# Changing an antibody against a bacterial zinc transporter

The target is a bacterial zinc transporter, possibly one domain of it: MHEHHDHGPCGSDNQCQGCSNHQEKMSFDEKLGMLLNHWIDHNDSHQTDYKKWAAQAKEEGLTDVVAKILEAMQLFQEGNQRLRQAQQIMVMDQE

The starting antibody Fv, numbered sequentially along each chain: VH: DVQLQQSGAELVRPGASVKLSCKASGYNFADHIMHWVKQTPVHGLEWIGAILPSSGKTAYSQKFKGKATKTADKSSSTAYMELRSLTSEDSAVYYCTIAGEGTVALDYWGQGTLVTVSS VL: DIVMTQSPKSMSMSVGERVTLSCKASENIKNELSWYQQKPEQSPKLLIYGASNRYTGVPDRFTGSGSATDFTLTLSSVQAEDLADYYCGQDLTLPRTFGAGTKLELK

Folding the sequences together gives this model.
């Protein structure tokens, strides 16, 4: 990994000059792969908060509220599984 | 109901090729990665590779590159795996398997195809 | 490739006993671990996904736990129908990799 310092990408139009100063640029696929990891981890971190507040709401007798929170948690877990499937597709090669 | 129906057992000679099939039903075949897994008593479960039928994208375990080729026919919802240059090391049960809607884990498996390579 | 190490290789149990199976990953796989049951002449069946989530139809006596590299499958009270081979597999990266299995036998 290089720390970026310079500008001017090479190879777009053959008009690049001073290319020795170019920042090494992550590809779109590399950026998306990192975002998928970040999104999955971030979503998982919220599950602890949902569990905590569902438990507190249950103690307060808010049974219908708890049921909706638990339903939402399951939907978010299924959504996270879709993001994990996307990660797997990202590493597959076109033949 | 998700079902993966695999082709029947194969008895083949060394050096030959065999093409195994896996017919899918009960889900959107094009949108789910089809995985292939080899099972032997010696090595247990080994992932061979996968194909995404919608795009033809593939992945192969390094061990099986050059040995296995995967294709998919979207019109018949059938995945294929061809094993070439067969040796006794290729004698195994071969499974097709997918991850369904709710998990990345492999929750649907075909019944397996026994391949026996015998001189 | 992520190496999955299972222990013990086999164990003999009486009906009703508590069983604990171990699975260790060679690197951090977060919670991306599955447990499979396989009986003779059958394909593997998913028991646990995401380290701790019971798959549909799996009895409550099966409990998955662990994270990162150390994972456990616990049967709280073994039944005769639980006699099988048990495999763990990691779902974080391709190639998918599996442990060598634990054989559970009845005494």
């Amino acid at each position: 990994m290089h720390e970026h310092h310079d500008h001017g990408p090479c190879g777009s139009d053959n008009q690049c000059q001073g290319c020795s100063n170019h920042q090494e640029k992550m590809s779109f696929d590399e950026k998306l792969g990192m975002l998928l990891n970040h999104w999955i981890d971030h979503n998982d971190s919220h599950q602890t908060d949902y569990k905590k507040w569902a438990a507190q709401a249950k103690e307060e007798g808010l049974t219908d509220v708890v049921a909706k929170i638990l339903e939402a948690m399951q939907l978010f877990q299924e959504g996270n599984q879709r993001l994990r499937q996307a990660q797997q597709i990202m590493v597959m090669d076109q033949e | 109901d998700v079902q993966l129906q695999q082709s029947g057992a194969e008895l083949v000679r060394p050096g030959a090729s065999v093409k195994l099939s896996c017919k899918a039903s009960g889900y959107n075949f094009a949108d789910h990665i089809m995985h292939w897994v080899k099972q032997t008593p010696v090595h247990g479960l080994e992932w061979i590779g996968a194909i995404l039928p919608s795009s033809g994208k593939t992945a192969y375990s390094q061990k099986f590159k050059g040995k296995a080729t995967k294709t998919a026919d979207k019109s018949s919802s059938t995945a294929y795996m061809e094993l070439r240059s067969l040796t006794s090391e290729d004698s195994a049960v071969y499974y097709c398997t997918i991850a369904g809607e709710g998990t990345v884990a492999l929750d649907y498996w075909g019944q397996g195809t026994l391949v026996t390579v015998s001189s | 490739d992520i190496v999955m190490t299972q222990s013990p290789k086999s164990m003999s149990m009486s009906v009703g006993e508590r069983v604990t199976l171990s699975c260790k990953a060679s690197e951090n796989i977060k919670n991306e671990l599955s447990w499979y049951q396989q009986k003779p002449e059958q394909s593997p069946k998913l028991l646990i996904y995401g380290a701790s989530n019971r798959y549909t139809g799996v009895p409550d006596r099966f409990t998955g736990s662990g994270s990162a590299t150390d994972f456990t499958l616990t049967l709280s009270s073994v039944q005769a129908e639980d006699l099988a081979d048990y495999y763990c597999g990691q779902d974080l990266t391709l190639p998918r990799t599996f442990g060598a299995g634990t054989k559970l036998e009845l005494k």

All structures and binding effects here come from computation, not experiment.

The first mutant combines heavy I33→P, L52→F and A59→E, and it ranks far lower than the starting template. The original side chains pack against target I89 and M92. The mutant cannot be placed reliably, but proline may distort its loop, and a charged glutamate probably suits this hydrophobic patch poorly.

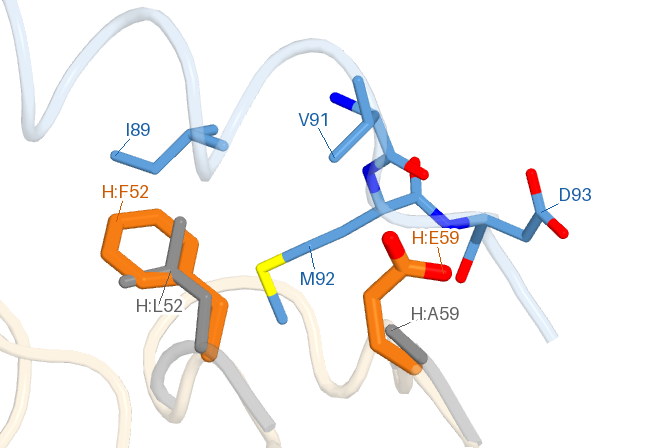
Heavy A59→E and L52→F overlaid on the template's pose near target I89 and M92, with old side chains gray, new ones orange and target residues blue. The close-ups each come from a single predicted structure, whose polar contacts are dashed; only those that persist from model to model count as bonds in the text.

With heavy K57→R, heavy T103→I and light L94→T, predicted binding is reduced. In the template, heavy K57 lies along target M92 to Q94, heavy T103 makes a backbone hydrogen bond to target Q85, and light L94 rests on target V91. The new contacts are too uncertain to reveal a cause.

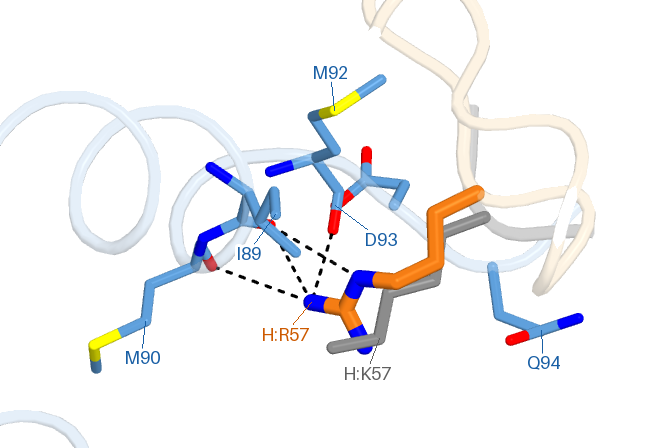
Heavy K57→R beside target M92, D93 and Q94.

Heavy I33→F, heavy L52→G and light N53→T are predicted to be strongly deleterious together. Light N53 only grazes target Q77, whereas the heavy pair covers target I89. No dependable structure emerges, but enlarging one side chain and deleting the other plausibly spoils that fit.

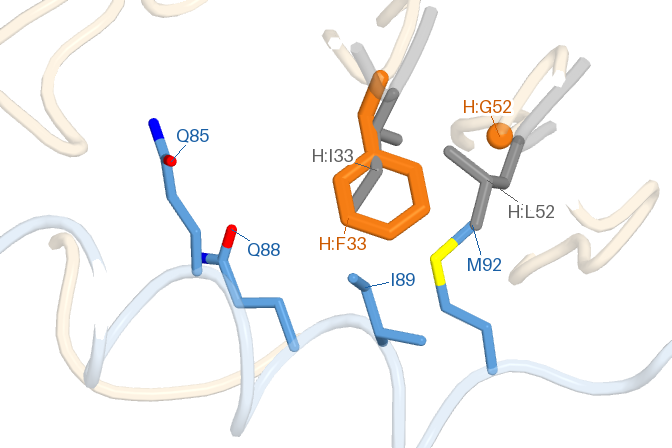
Heavy I33→F and L52→G near target I89 and M92.

A mutant with heavy K57→R, heavy E101→N and light I29→V ranks higher and becomes the template. Arginine keeps the lysine's packing and adds hydrogen bonds to target Q94 and the backbone of target M92. Heavy N101 gives up the contacts with target R82, including a salt bridge, but the heavy G102 backbone now bonds there. Light 29 makes no lasting contact either way. Arginine's extra donors may help, though the same change also appeared in a lower-ranked mutant.

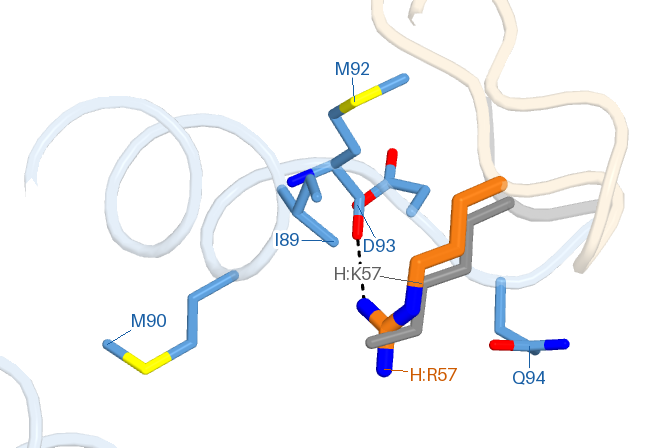
Heavy K57→R with target M92, D93 and Q94.

Heavy I33→W, T58→I and T103→I are predicted to weaken binding greatly. The template's threonines make backbone hydrogen bonds to target D93 and Q85, and their fate is unclear without a trustworthy model. Tryptophan may be too bulky for the space against target I89 and M92.

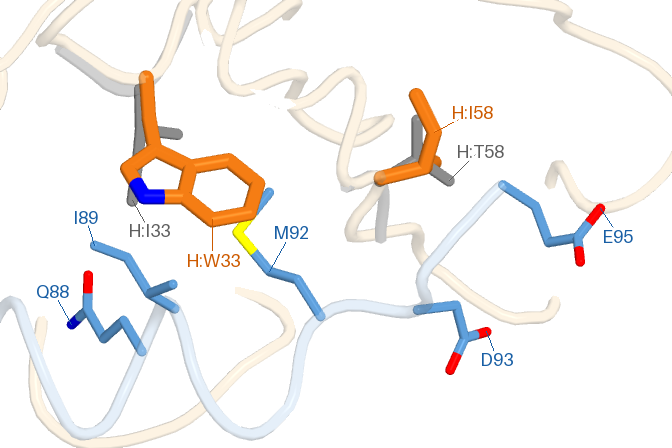
Heavy I33→W and T58→I overlaid on the template's pose near target I89, M92 and D93.

The combination of heavy L52→I, heavy A59→F and light E32→S is far inferior by the score. Its placement is uncertain, but serine cannot preserve the salt bridge from light E32 to target R84, and phenylalanine may crowd target M92 where alanine fits.

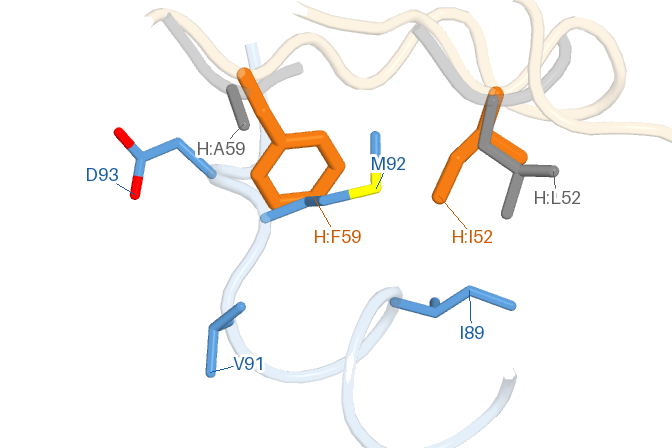
Heavy A59→F and L52→I overlaid on the template's pose near target I89 and M92.

With heavy G102→K, heavy V104→T and light L94→I, predicted binding is improved, and all three changes enter the template. Light I94 packs against target V91 as well as Q88, plausibly a better hydrophobic fit. Heavy K102 only brushes target Q74 and E78, while heavy T104 keeps target R84 but releases Q81 and Q85. Nearby, heavy G100 and N101 gain hydrogen bonds to target Q81 and R82 respectively, so the benefit may be partly indirect.

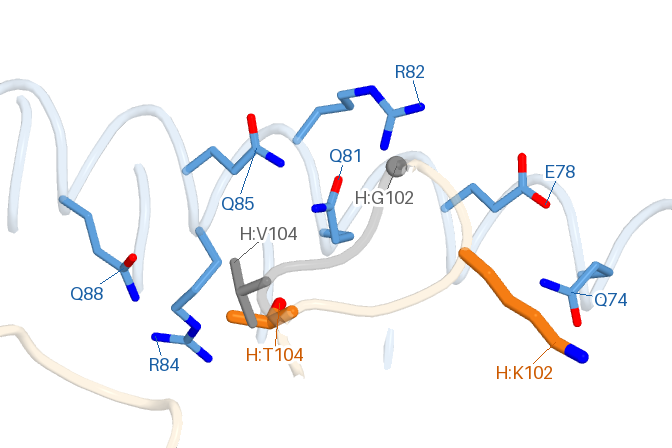
Heavy V104→T and G102→K among target Q74, E78, Q81 and R84.

Heavy T58→N, heavy T103→N and light E32→D give a mutant that ranks lower. Heavy 58 keeps its backbone bond to target D93, but heavy 103 loses its bond to target Q81. The shorter light D32 retains the salt bridge to target R84 without the packing, suggesting that reach matters alongside charge. Light D91 and R96 also lose hydrogen bonds to target Q88.

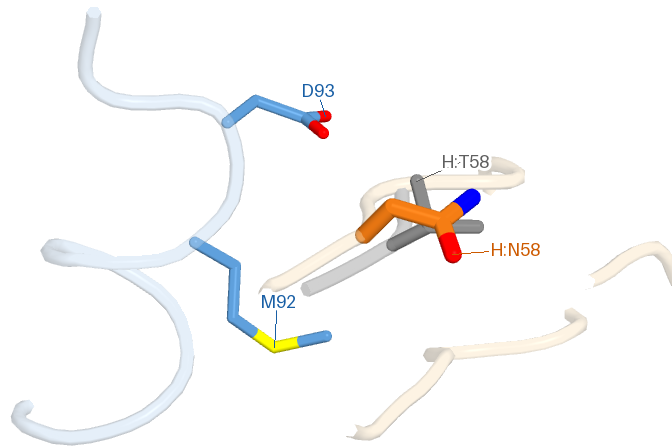
Heavy T58→N beside target M92 and D93.

Together, heavy T103→Y, light V29→I and light P95→H are predicted to be neutral, so the template stays. The backbone bond at heavy 103 moves from target Q81 to Q85, and neither light position engages the target steadily. New bonds to target Q81 from heavy T104 and light E32 may offset contacts lost at heavy A59, G100 and N101.

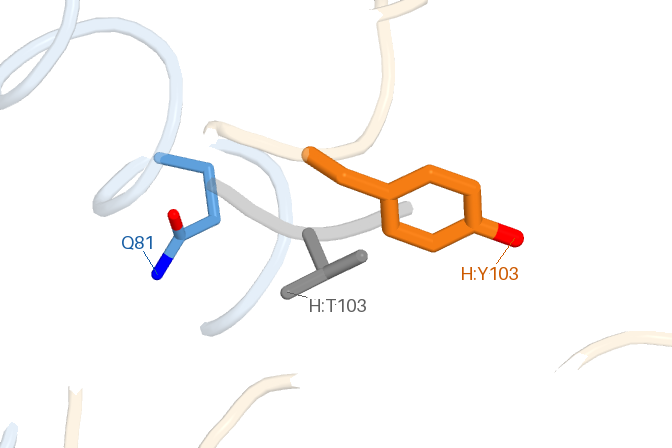
Heavy T103→Y beside target Q81.

The mutant carrying heavy T58→H, N101→Q and T103→D ranks much lower. Histidine adds packing against target D93 and E95, but glutamine loses the asparagine's hold on target R82, and aspartate drops the backbone bond to target Q81. Those losses along the target's helix probably outweigh the gain at its tail.

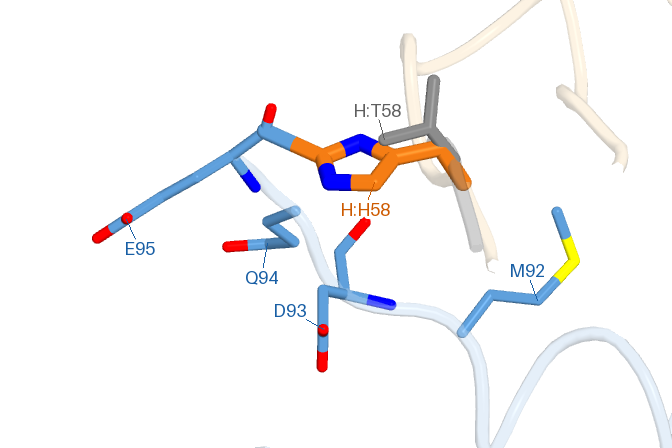
Heavy T58→H near target D93 and E95.

Heavy G56→D, N101→E and K102→G are predicted to weaken binding. Heavy 56 and 102 have only marginal contacts before and after. Glutamate restores the salt bridge to target R82 but lacks the asparagine's packing, and light K30 loses a hydrogen bond to target N37. Pairing opposite charges does not guarantee a gain.

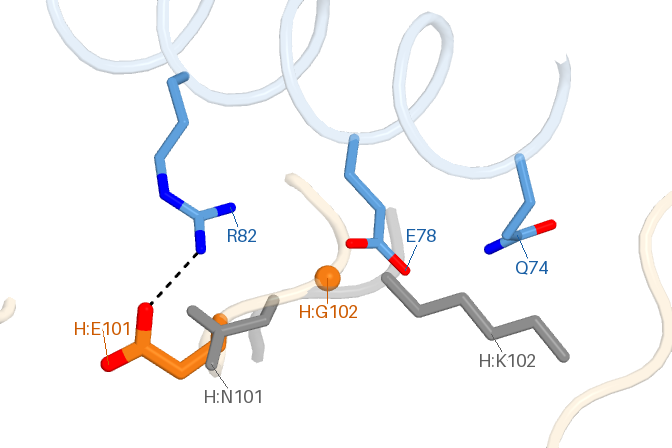
Heavy N101→E and K102→G near target Q74, E78 and R82.

For heavy G56→A, heavy T58→V and light I94→T, predicted binding is reduced. Alanine remains peripheral, and valine keeps the backbone bond to target D93 while adding contact with target E95. The smaller, polar light T94 loses the packing against target Q88 and V91, and light D91 and R96 release target Q88. That loosened patch is a likely cause.

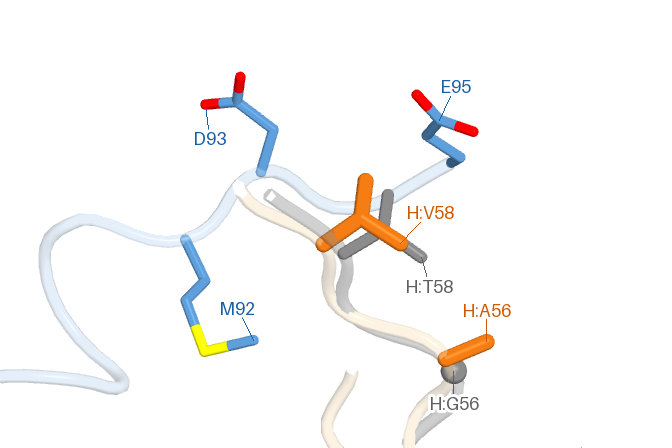
Heavy T58→V and G56→A near target D93 and E95.

Heavy T103→Y, light Y49→E and light P95→H are predicted to be beneficial, and this mutant becomes the template. Heavy Y103 keeps the backbone bond to target Q81 and adds packing against target Q77. Its neighbors also engage, heavy N101 with target E78 and heavy K102 with target Q74 and Q77, though some packing against target M92 and R82 is lost. Neither light position has a stable contact before or after. The earlier neutral mutant shares two of these changes, which hints at an indirect role for light E49 or for retaining light V29.

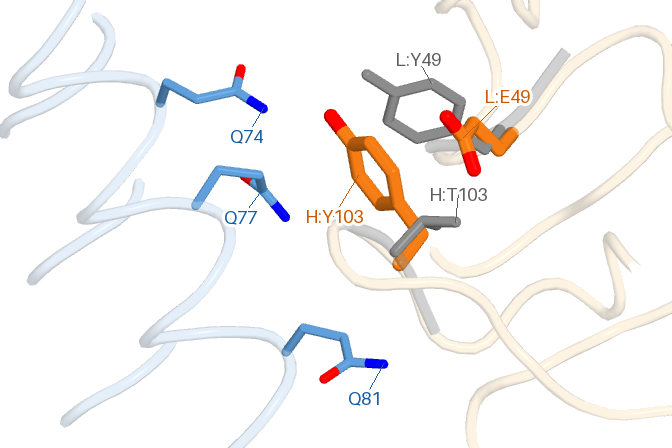
Heavy T103→Y and light Y49→E with target Q74, Q77 and Q81.

A mutant with heavy S55→G, G100→S and T104→I is inferior by the score. Heavy 55 gives up only a faint touch on target Q94, and isoleucine gains contacts with target Q81 and Q85. However, heavy S100 loses the backbone bond to target Q81, and heavy K102 leaves target Q74 and Q77. Glycine may allow a loop shape that serine disfavors.

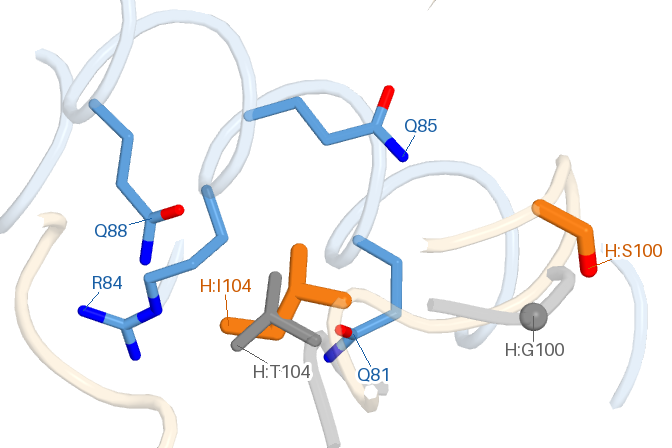
Heavy T104→I and G100→S near target Q81, R84 and Q85.

With heavy G56→F, A99→V and T104→V, predicted binding is essentially unchanged, and the template is kept. Heavy 56 and 99 still only skim the target despite their added bulk. Heavy V104 packs against target Q81 as well as R84, perhaps compensating as heavy Y103 loses its bond to target Q81.

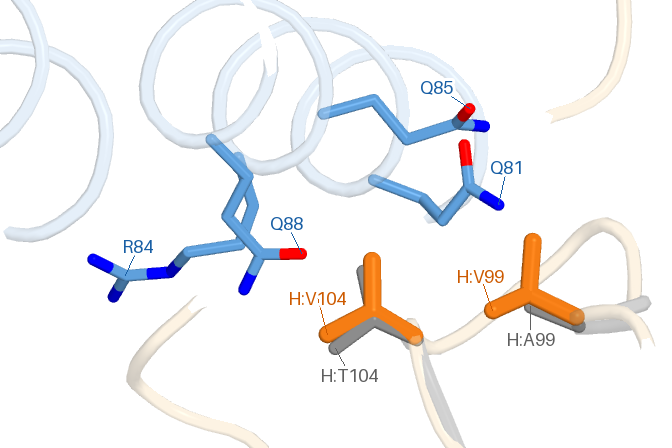
Heavy T104→V and A99→V near target Q81, R84 and Q85.

Heavy T58→R, A59→G and N101→D together rank lower. Contacts at heavy 58 and 59 stay much the same. Aspartate forms a salt bridge with target R82 but leaves target E78, whose like charge may repel it. Heavy K102 and Y103 also lose their hold on the stretch around target Q74 and Q77.

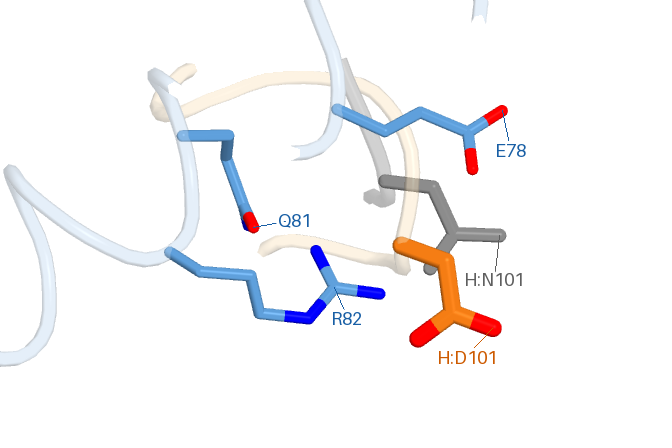
Heavy N101→D near target E78, Q81 and R82.

The best design carries heavy K57→R, E101→N, G102→K, T103→Y and V104→T, with light I29→V, Y49→E, L94→I and P95→H. It ranks far higher than the start, and its interface is predicted with moderate confidence.

Its sequence: VH: DVQLQQSGAELVRPGASVKLSCKASGYNFADHIMHWVKQTPVHGLEWIGAILPSSGRTAYSQKFKGKATKTADKSSSTAYMELRSLTSEDSAVYYCTIAGNKYTALDYWGQGTLVTVSS VL: DIVMTQSPKSMSMSVGERVTLSCKASENVKNELSWYQQKPEQSPKLLIEGASNRYTGVPDRFTGSGSATDFTLTLSSVQAEDLADYYCGQDLTIHRTFGAGTKLELK

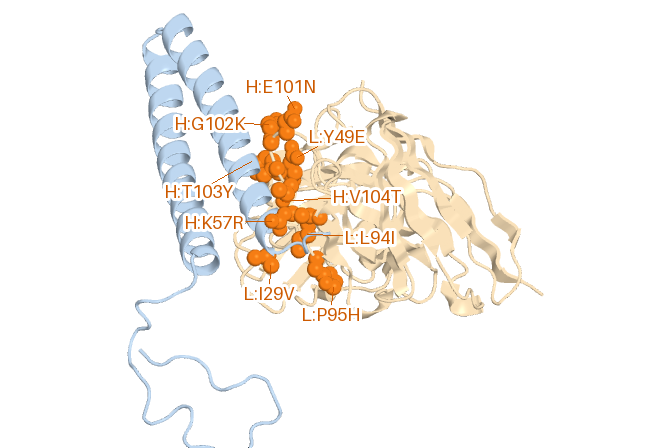
The final complex, with the target pale blue, the antibody pale orange and side chains that differ from the start as orange spheres.

Because the changes come in groups, preferences at single positions are inferences. Near the target's end, the predictions favor medium-sized aliphatic side chains: heavy I33 and L52 against target I89, and light I94 against target Q88, V91 and M92. They also favor arginine at heavy 57, bonding to the target's backbone, with heavy T58 paired backbone to backbone with target D93.

Along the target's helix from Q74 to R84, the favored heavy loop has a flexible G100, a neutral polar N101, a long K102, an aromatic Y103 and a small branched residue at 104. On the light chain, K30 and E32 supply opposite charges for target D41 and R84, while light D91, L92 and R96 hydrogen-bond to target Q88.

The predictions argue against aromatic bulk, proline or glycine in the heavy 33 and 52 patch, large side chains at heavy 59, threonine at light 94, shortening light E32, and putting an acid at heavy 101 merely to gain a salt bridge.